User: The target is a response regulator from Cupriavidus, possibly one domain of it.

Target sequence: MAVTTPSIRILVVDDHIESGEALTLYLRTQGVDAQSVDSGDAAIGLIDDWLPDVVILDINMPDRDGFSTAAELRRSKRGSDFVIVALTALDEALVRRHAKEFDGYCRKGTRPSSLLTLLASFVVG

Starting nanobody, numbered sequentially rather than by an antibody scheme: DVQLVESGGGLVQPGGSLRLSCAASESLANLRVLAWYRQGPGEQRELVAVIIFETYTGSADSVKGRFTISRDNAKNMVYLLMSNLRPEDTAVYYCNRPEMEPWGQGTQVTVSS

Predicted starting complex, target first:
């Protein structure tokens, strides 16, 4: 295969530090330029200096509503320039799938969803 | 709400090609991620291709090198160009934002021997 692909930038936002770091490590093994942060505030501060292409946002954070984090990200200067994908447990996914801040959803589980796997293999079109 | 309507399916011989189309009811430029899925008989719906903005495209391993997703924001269209089709590609194909309700009617592709 003679295809050259630049690294997609993915930011993982998960207040469970070990979960966020595990996903970030997986993405990096697939060639993704990935970082993780453990709060919405940290994500908002980071995007001024390092603009992701995709934000994977855990909406199951017990101390913080992921929808409010997404809304704040969208209100930032570059808030329309990245994708936000909700990372969610099944029950909360059913309730929250229609929030307008999100461009898609991923199921939270022991292995990456088909969307995450596909994102990790991107070819710039 | 943006509605996405799939078309372009049909009966095709193995090794053939087909282009599926997905028409958006509103401006496609406001949709950051678009995808094609498929569902074969008795199977779960599976992701086959995704496009982010006009920048990143990707396809599932099962169709890599054979299927290409593209978009034309001026025409409010998303496409799936399928080549070297195989009987296992037989499915109803859906266009949508990843895992977003509701799903359209889909378009049937049948690859017959």
């Amino acid at each position: 295969m003679a295809v050259t692909t630049p690294s997609i930038r993915i930011l993982v936002v998960d207040d469970h530090i070990e979960s966020g770091e595990a996903l970030t490590l997986y993405l990096r093994t697939q060639g993704v330029d990935a970082q993780s942060v453990d709060s919405g505030d940290a994500a908002i501060g980071l995007i001024d200096d390092w603009l992701p292409d995709v934000v994977i946002l855990d909406i199951n954070m017990p101390d913080r509503d992921g929808f409010s984090t997404a809304a704040e990200l969208r209100r930032s200067k570059r808030g329309s320039d990245f994708v936000i994908v909700a990372l969610t447990a099944l029950d909360e996914a059913l309730v929250r799938r229609h929030a307008k801040e999100f461009d898609g959803y991923c199921r939270k589980g022991t292995r990456p969803s088909s969307l995450l796997t596909l994102l990790a293999s991107f070819v710039v079109g | 709400d943006v509605q996405l309507v799939e078309s372009g399916g049909g009966l095709v011989q193995p090794g053939g090609s087909l282009r599926l189309s997905c028409a958006a009811s509103e401006s496609l430029a406001n949709l950051r991620v678009l995808a094609w899925y498929r569902q074969g008989p008795g199977e779960q719906r599976e992701l086959v291709a995704v496009i982010i903005f006009e920048t990143y495209t990707g396809s599932a391993d099962s169709v890599k090198g054979r299927f290409t997703i593209s978009r034309d924001n001026a025409k409010n269209m998303v496409y799936l160009l399928m080549s070297n089709l195989r009987p296992e590609d037989t499915a109803v194909y859906y266009c949508n934002r990843p895992e977003m309700e509701p799903w359209g009617q889909g378009t049937q592709v049948t690859v017959s021997s």

Expert: Every structure and effect described here is a computed prediction, not a measurement.

User: Is the interaction likely to be reinforced by changing the binder's Val33 to Met and Gly58 to Tyr?

Expert: Yes, it is predicted to be reinforced. In CDR1, Met33 keeps valine's contacts with target Val83 and Asp103 and also reaches Leu115. In CDR2, Gly58 only grazes the target, whereas tyrosine lies against its Ile8, Leu118, Leu119 and Ser121. Fuller coverage of this largely hydrophobic patch probably outweighs some packing lost by binder Val50 and Ile52. This candidate becomes the working design.

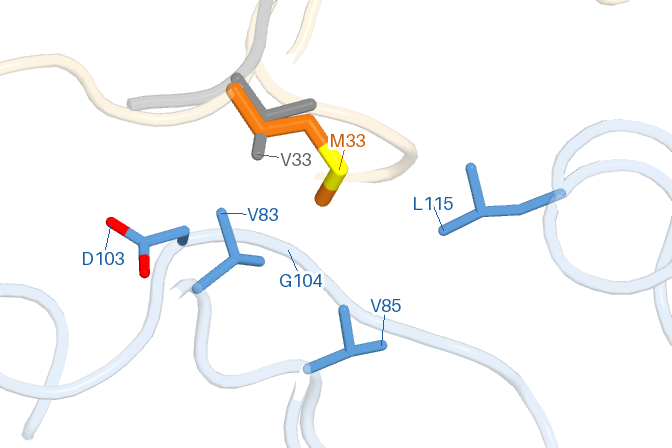
Val33 to Met, with the old side chain gray, the new one orange, and target residues including Val83, Asp103 and Leu115 blue. Dashes in these pictures mark polar contacts in a single prediction; the description keeps to bonds found in a majority of the models.

User: Do Met33 to Val, Ile52 to Val, Thr57 to Val and Ser59 to Ala improve complementarity?

Expert: No, predicted binding worsens greatly. Val33 retains target Val83 but loses Asp103 and Leu115. The other edits, all in CDR2, affect residues that only brush the target. Shorter side chains may leave the interface underfilled.

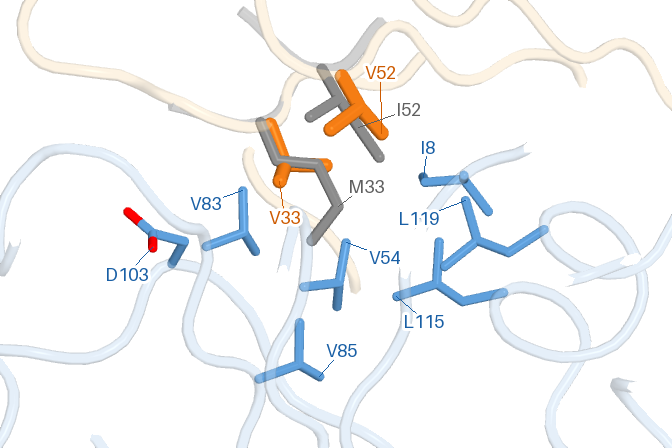
Met33 to Val and Ile52 to Val, near target Val83, Asp103, Leu115 and Leu119.

User: Is the candidate with Phe53 to Val and Tyr58 to Phe an improvement?

Expert: No, it is a predicted regression. Phe53 in CDR2 rests on target Asp81 and Phe82, while valine finds no lasting contact. Phe58 keeps most of tyrosine's packing, trading target Ser121 for Phe122. Either the lost ring or the lost hydroxyl could matter.

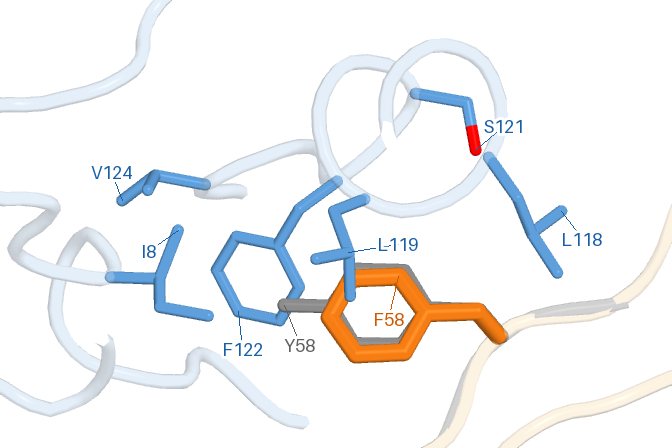
Tyr58 to Phe, near target Ile8, Leu118, Ser121 and Phe122.

User: Are Val50 to Tyr, Phe53 to Arg, Pro98 to Met and Pro102 to Gln likely to reinforce the interaction?

Expert: No, it is predicted to be severely undermined. In the working design, Val50 meets target Leu118, and Pro98 in CDR3 meets target Leu115 and Tyr105. Larger residues might crowd these spots, but the candidate has no reliable placement, so its contacts are unknown.

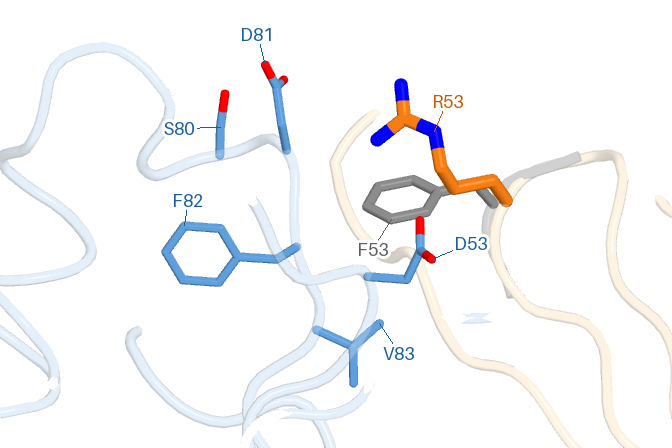
Phe53 to Arg, laid onto the earlier pose near target Asp81 and Phe82.

User: Do Phe53 to His, Tyr56 to Val, Pro98 to Tyr and Glu101 to Lys improve the fit?

Expert: Yes, predicted binding improves, and the pose shifts. Tyr98 keeps the backbone hydrogen bond to target Tyr105, adds one to Asp103, and packs against Gly104, Leu115 and Leu118. Unlike proline, tyrosine has a backbone NH to donate, which may suit this strand edge.

His53 hydrogen-bonds to the backbone of target Asp81. Val56 trades tyrosine's contacts with target Ile8 and Asp53 for Phe122, while Lys101 meets target Glu92 and Arg96 much as glutamate does. No edit can be credited alone, and all four enter the working design.

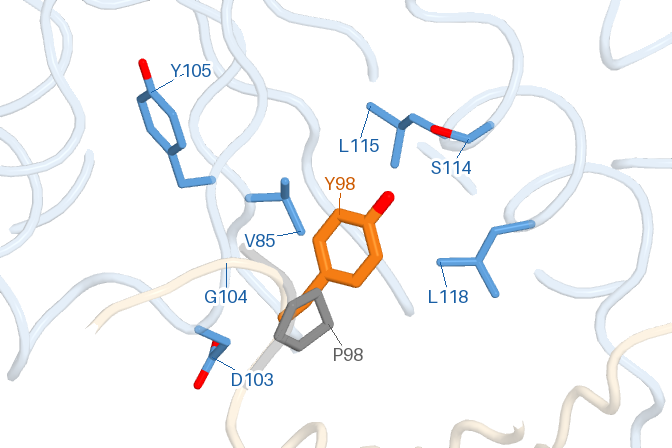
Pro98 to Tyr, near target Asp103, Gly104, Tyr105, Leu115 and Leu118.

User: Do His53 to Glu, Thr55 to Ile, Tyr98 to Leu and Met100 to Phe represent an improvement?

Expert: No, a large regression is predicted, with no dependable pose. Glu53 would bring negative charge toward target Asp81, and a rigid Phe100 may fit poorly where flexible methionine lies against target Val95, Arg96 and Gly104.

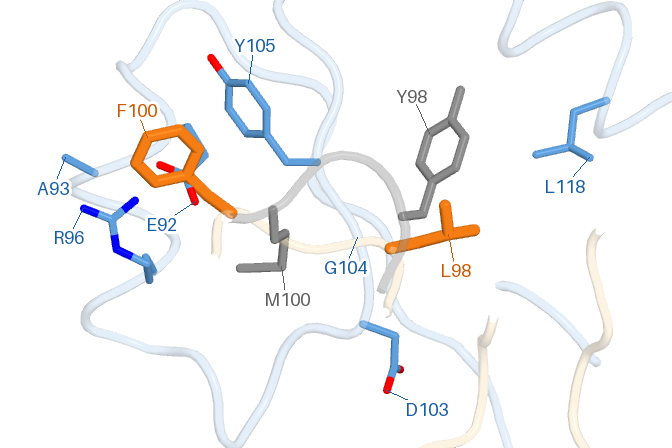
Tyr98 to Leu and Met100 to Phe, overlaid on the earlier pose near target Arg96, Gly104 and Tyr105.

User: Is the interaction likely to be reinforced by Arg32 to Gly, Ile52 to Leu, Thr57 to Ser and Glu99 to Arg?

Expert: No, it is expected to be much weaker, and the binder cannot be placed with confidence. Arg32 in CDR1 forms a salt bridge with target Asp103 and a hydrogen bond to the backbone of Ser80. Glycine has no side chain to do this, a plausible cost.

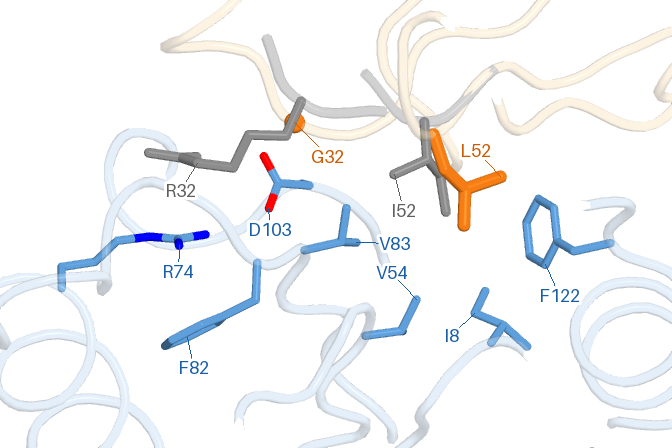
Arg32 to Gly and Ile52 to Leu, on the earlier pose near target Val83, Asp103 and Phe122.

User: Do Asn30 to Met and Tyr58 to Ala improve complementarity?

Expert: No, modelled binding worsens sharply. Position 30 in CDR1 has little contact either way. Ala58 loses target Ser121, and the backbone hydrogen bonds from binder Thr55 and Thr57 to target Gly125 and Val123 disappear. The tyrosine may help hold CDR2 against the target's tail.

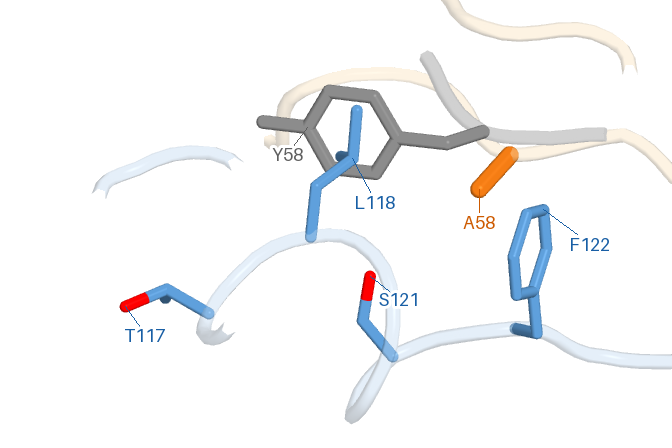
Tyr58 to Ala, near target Leu118, Ser121 and Phe122.

User: Is the candidate with Ile52 to Val and Tyr58 to Glu an improvement?

Expert: No, it is a major predicted regression, and its pose is uncertain. Valine shortens a side chain touching target Val83 and Phe122, while glutamate would put a charge against hydrophobic Leu118 and Phe122. Both could hurt.

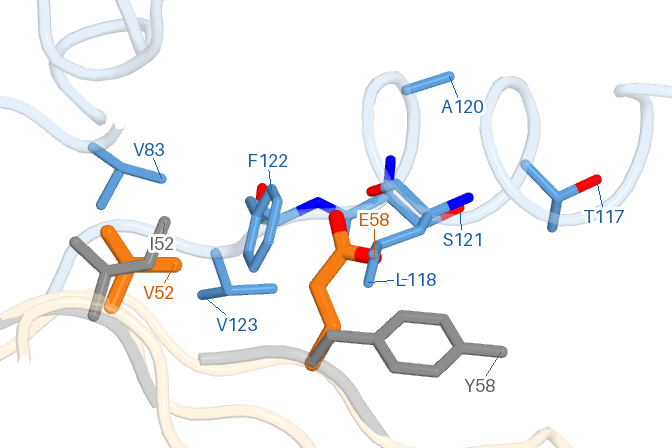
Tyr58 to Glu and Ile52 to Val, on the earlier pose near target Val83, Leu118 and Phe122.

User: Are Thr55 to Phe and Tyr58 to Gln likely to strengthen the interaction?

Expert: No, it is predicted to weaken greatly. Phe55 loses threonine's hold on target Gly125, and Gln58 loses target Ser121. Binder Thr57 also gives up its bond to target Val123, suggesting a loosened grip on the tail.

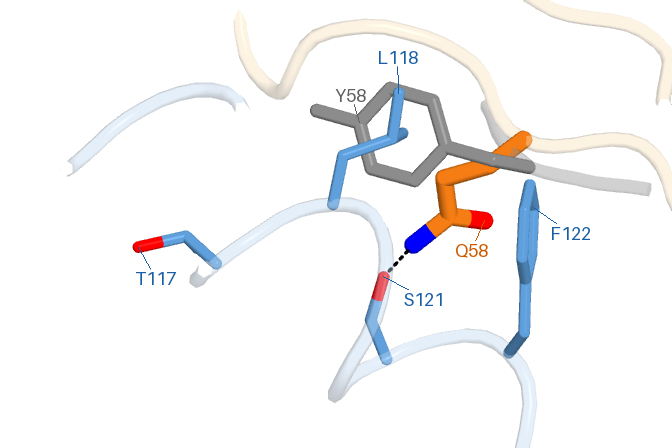
Tyr58 to Gln, beside target Leu118, Ser121 and Phe122.

User: Do Asn30 to His, Met33 to Val, Tyr58 to Leu and Met100 to Gln improve the fit?

Expert: No, computed binding is far worse, and no trustworthy pose emerges. Positions 33 and 58 lose bulk, and polar glutamine may suit target Val95 less well than methionine does. Their effects cannot be separated.

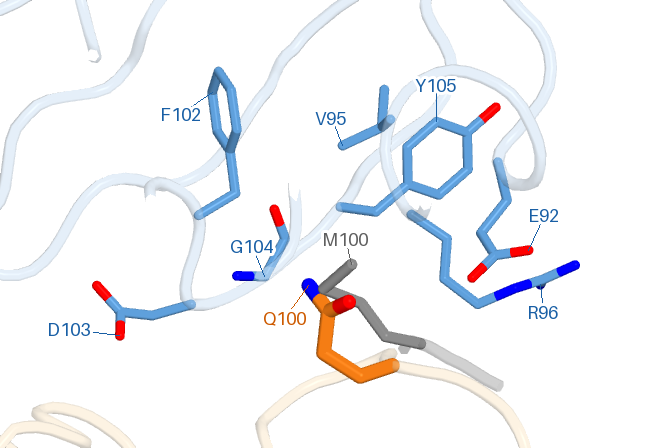
Met100 to Gln, on the earlier pose near target Val95, Arg96 and Gly104.

User: Do Met33 to Thr and Tyr98 to Pro make a better binder?

Expert: No, a steep regression is predicted, without a settled pose. Proline removes the ring that meets target Leu115 and Leu118, along with a backbone donor. Threonine offers target Val83 a shorter, more polar partner. Either could loosen the interface.

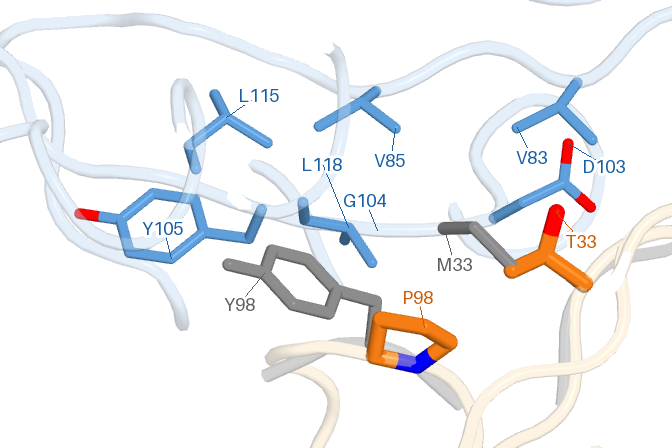
Tyr98 to Pro and Met33 to Thr, on the earlier pose near target Val83, Asp103 and Leu115.

User: Is the interaction likely to be reinforced by Met33 to Val, Val56 to Arg, Met100 to Asp and Lys101 to Glu?

Expert: No, it is predicted to be badly undermined, leaving the new contacts unresolved. Charges replace nonpolar side chains beside target Phe122 and Val95, which is probably costly. Glu101 appears in earlier working designs, so it is a less obvious suspect.

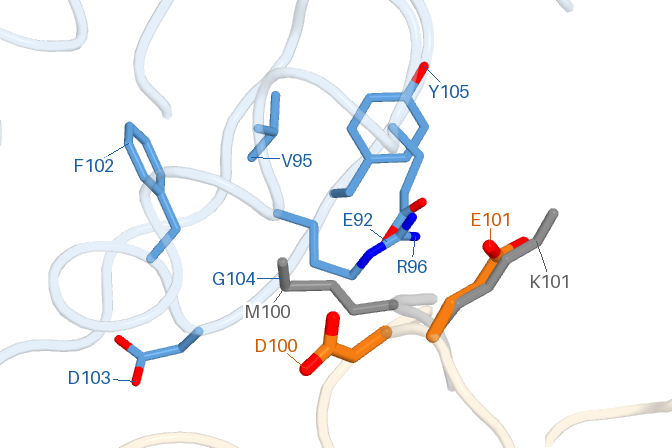
Met100 to Asp and Lys101 to Glu, on the earlier pose near target Glu92, Val95 and Arg96.

User: Do Tyr98 to Glu and Met100 to Ser improve complementarity?

Expert: No, predicted binding falls steeply, and the placement is unreliable. Glutamate would face target Leu115 and Leu118, while serine is probably too short to replace methionine against target Val95 and Arg96.

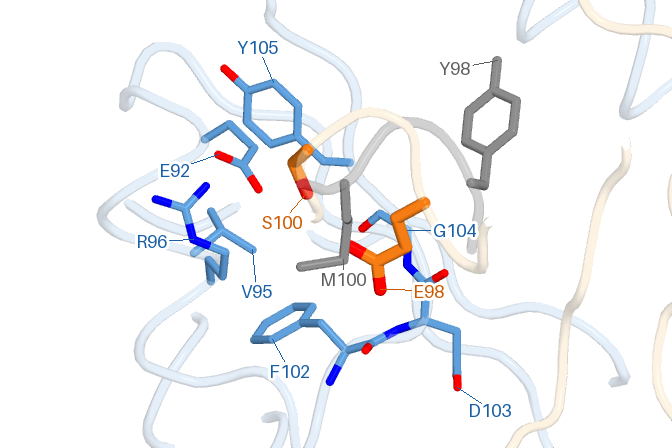
Tyr98 to Glu and Met100 to Ser, on the earlier pose near target Val95, Gly104 and Tyr105.

User: Is the candidate with Met33 to Tyr, Val50 to Tyr, Val56 to Ser and Arg97 to Asn an improvement?

Expert: No, it is a large computed regression with no clear pose. The tyrosines may be too bulky beside target Val83 and Leu118, and serine offers Phe122 less nonpolar surface. Binder Arg97 has only glancing contacts to lose.

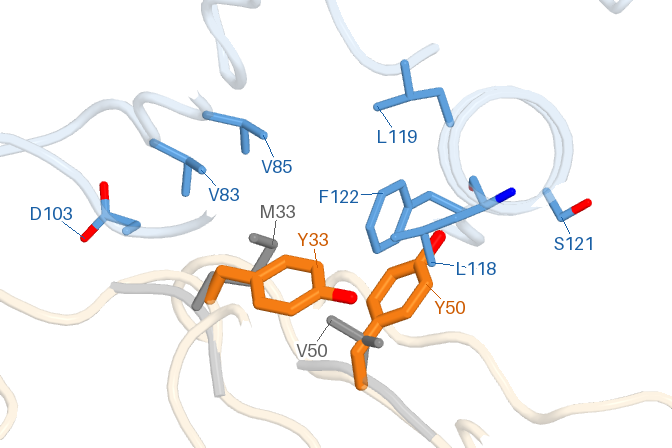
Met33 to Tyr and Val50 to Tyr, on the earlier pose near target Val83, Leu118 and Phe122.

User: Are Arg32 to Tyr and Tyr58 to His likely to reinforce the interaction?

Expert: No, it is expected to weaken severely, and the arrangement is uncertain. Tyr32 cannot form arginine's salt bridge with target Asp103, and the smaller, more polar histidine may cover target Leu118 and Phe122 less well.

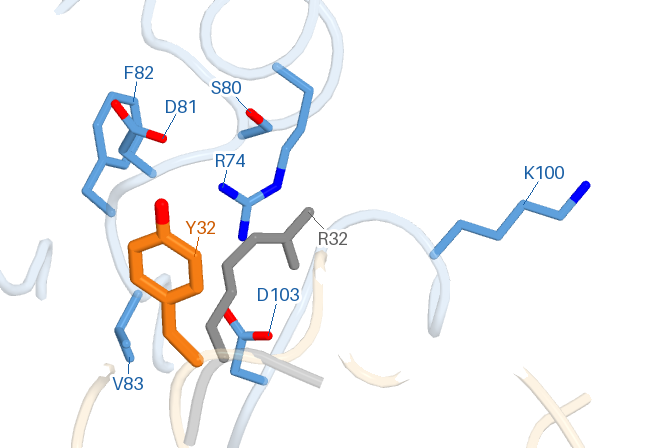
Arg32 to Tyr, on the earlier pose near target Arg74, Ser80 and Asp103.

User: Do Arg32 to Lys and Tyr58 to His improve the fit?

Expert: No, modelled binding worsens greatly. Lys32 still bonds to target Ser80 and avoids the like charge of Arg74, but loses the Asp103 salt bridge. His58 keeps its packing and gains a hydrogen bond to target Ser121, yet CDR2's backbone bonds to the tail vanish. Positive charge alone may not replace arginine, though neither edit is isolated.

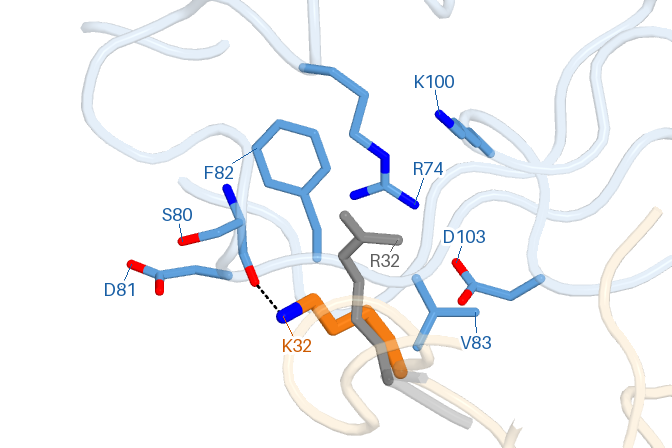
Arg32 to Lys, near target Arg74, Ser80 and Asp103.

User: Do Ile52 to Arg, Tyr58 to Phe, Arg97 to Lys and Tyr98 to Phe represent an improvement?

Expert: No, a large regression is predicted. Binder positions 50, 52, 56 and 58 all lose their packing against target Phe122. Phe98 keeps its backbone bonds but trades target Gly104 and Leu115 for Cys106. New hydrogen bonds from Lys97 to the backbone of target Ala99 and Phe102 apparently cannot compensate.

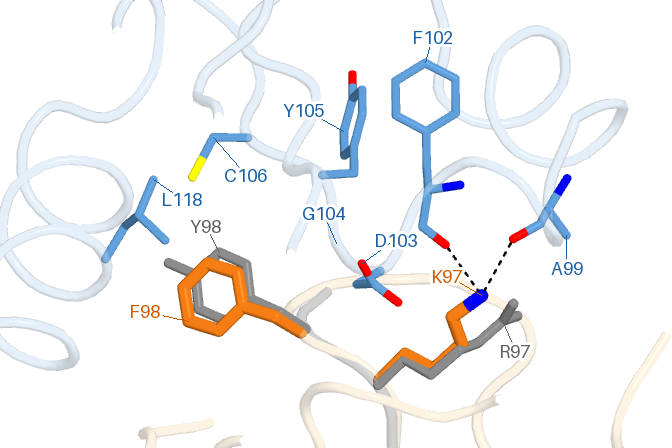
Tyr98 to Phe and Arg97 to Lys, near target Ala99, Phe102, Tyr105 and Cys106.

User: Is the interaction likely to be reinforced by Met33 to Ile and Tyr98 to Leu?

Expert: No, it is predicted to be strongly undermined. Ile33 keeps methionine's partners, but Leu98 loses the backbone bond to target Asp103 and packing against Gly104 and Leu118. CDR2 loses contacts too. Leucine also has a backbone NH, so side-chain shape may help position that bond.

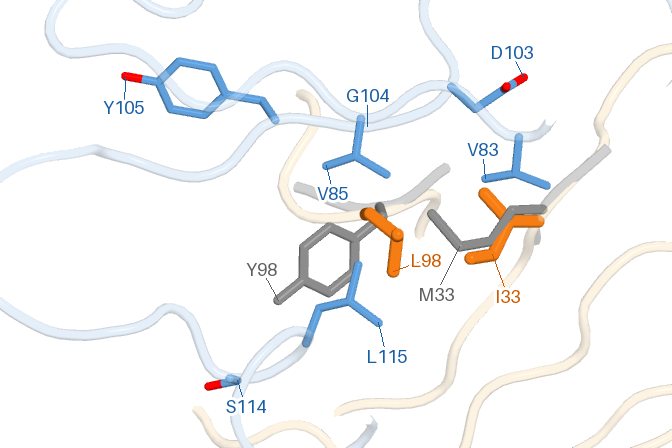
Tyr98 to Leu and Met33 to Ile, near target Val83, Asp103, Tyr105 and Leu115.

User: Which design is best overall, and what does this target want from a binder?

Expert: The best is the working design from the fifth candidate, predicted to bind far better than the start, with a confidently modelled interface. It carries Val33 to Met, Phe53 to His, Tyr56 to Val, Gly58 to Tyr, Pro98 to Tyr and Glu101 to Lys.

Its sequence: DVQLVESGGGLVQPGGSLRLSCAASESLANLRMLAWYRQGPGEQRELVAVIIHETVTYSADSVKGRFTISRDNAKNMVYLLMSNLRPEDTAVYYCNRYEMKPWGQGTQVTVSS

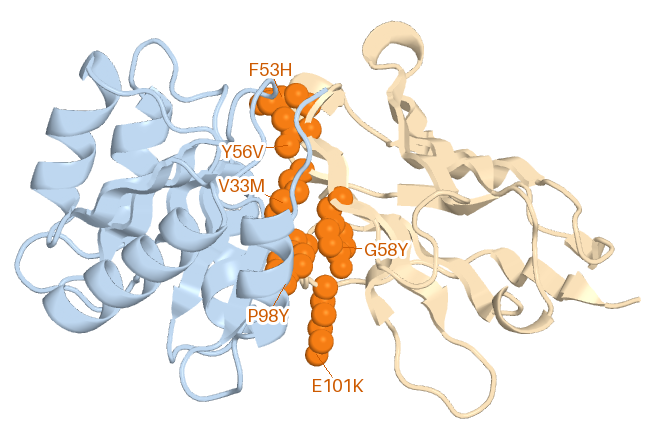
The whole final complex, with the target pale blue, the binder pale orange, and side chains that differ from the start as orange spheres.

The predictions favor nonpolar cover over target Val83, Leu115, Leu118 and Phe122, supplied by methionine at binder position 33, aliphatic residues at 47, 50, 52 and 56, and tyrosines at 58 and 98. Flexible Met100 extends that cover to target Val95. Around this core, they favor Arg32 pairing with target Asp103, His53 bonding to target Asp81, and backbone hydrogen bonds from Tyr98 to target Asp103 and Tyr105 and from Thr55 and Thr57 to the target's tail.

They disfavor candidates that put charges on the hydrophobic patch, shrink positions 33, 58 or 98, enlarge Val50 to tyrosine, or replace Arg32, even with lysine. Because the edits always come in groups, each single-position preference remains an inference.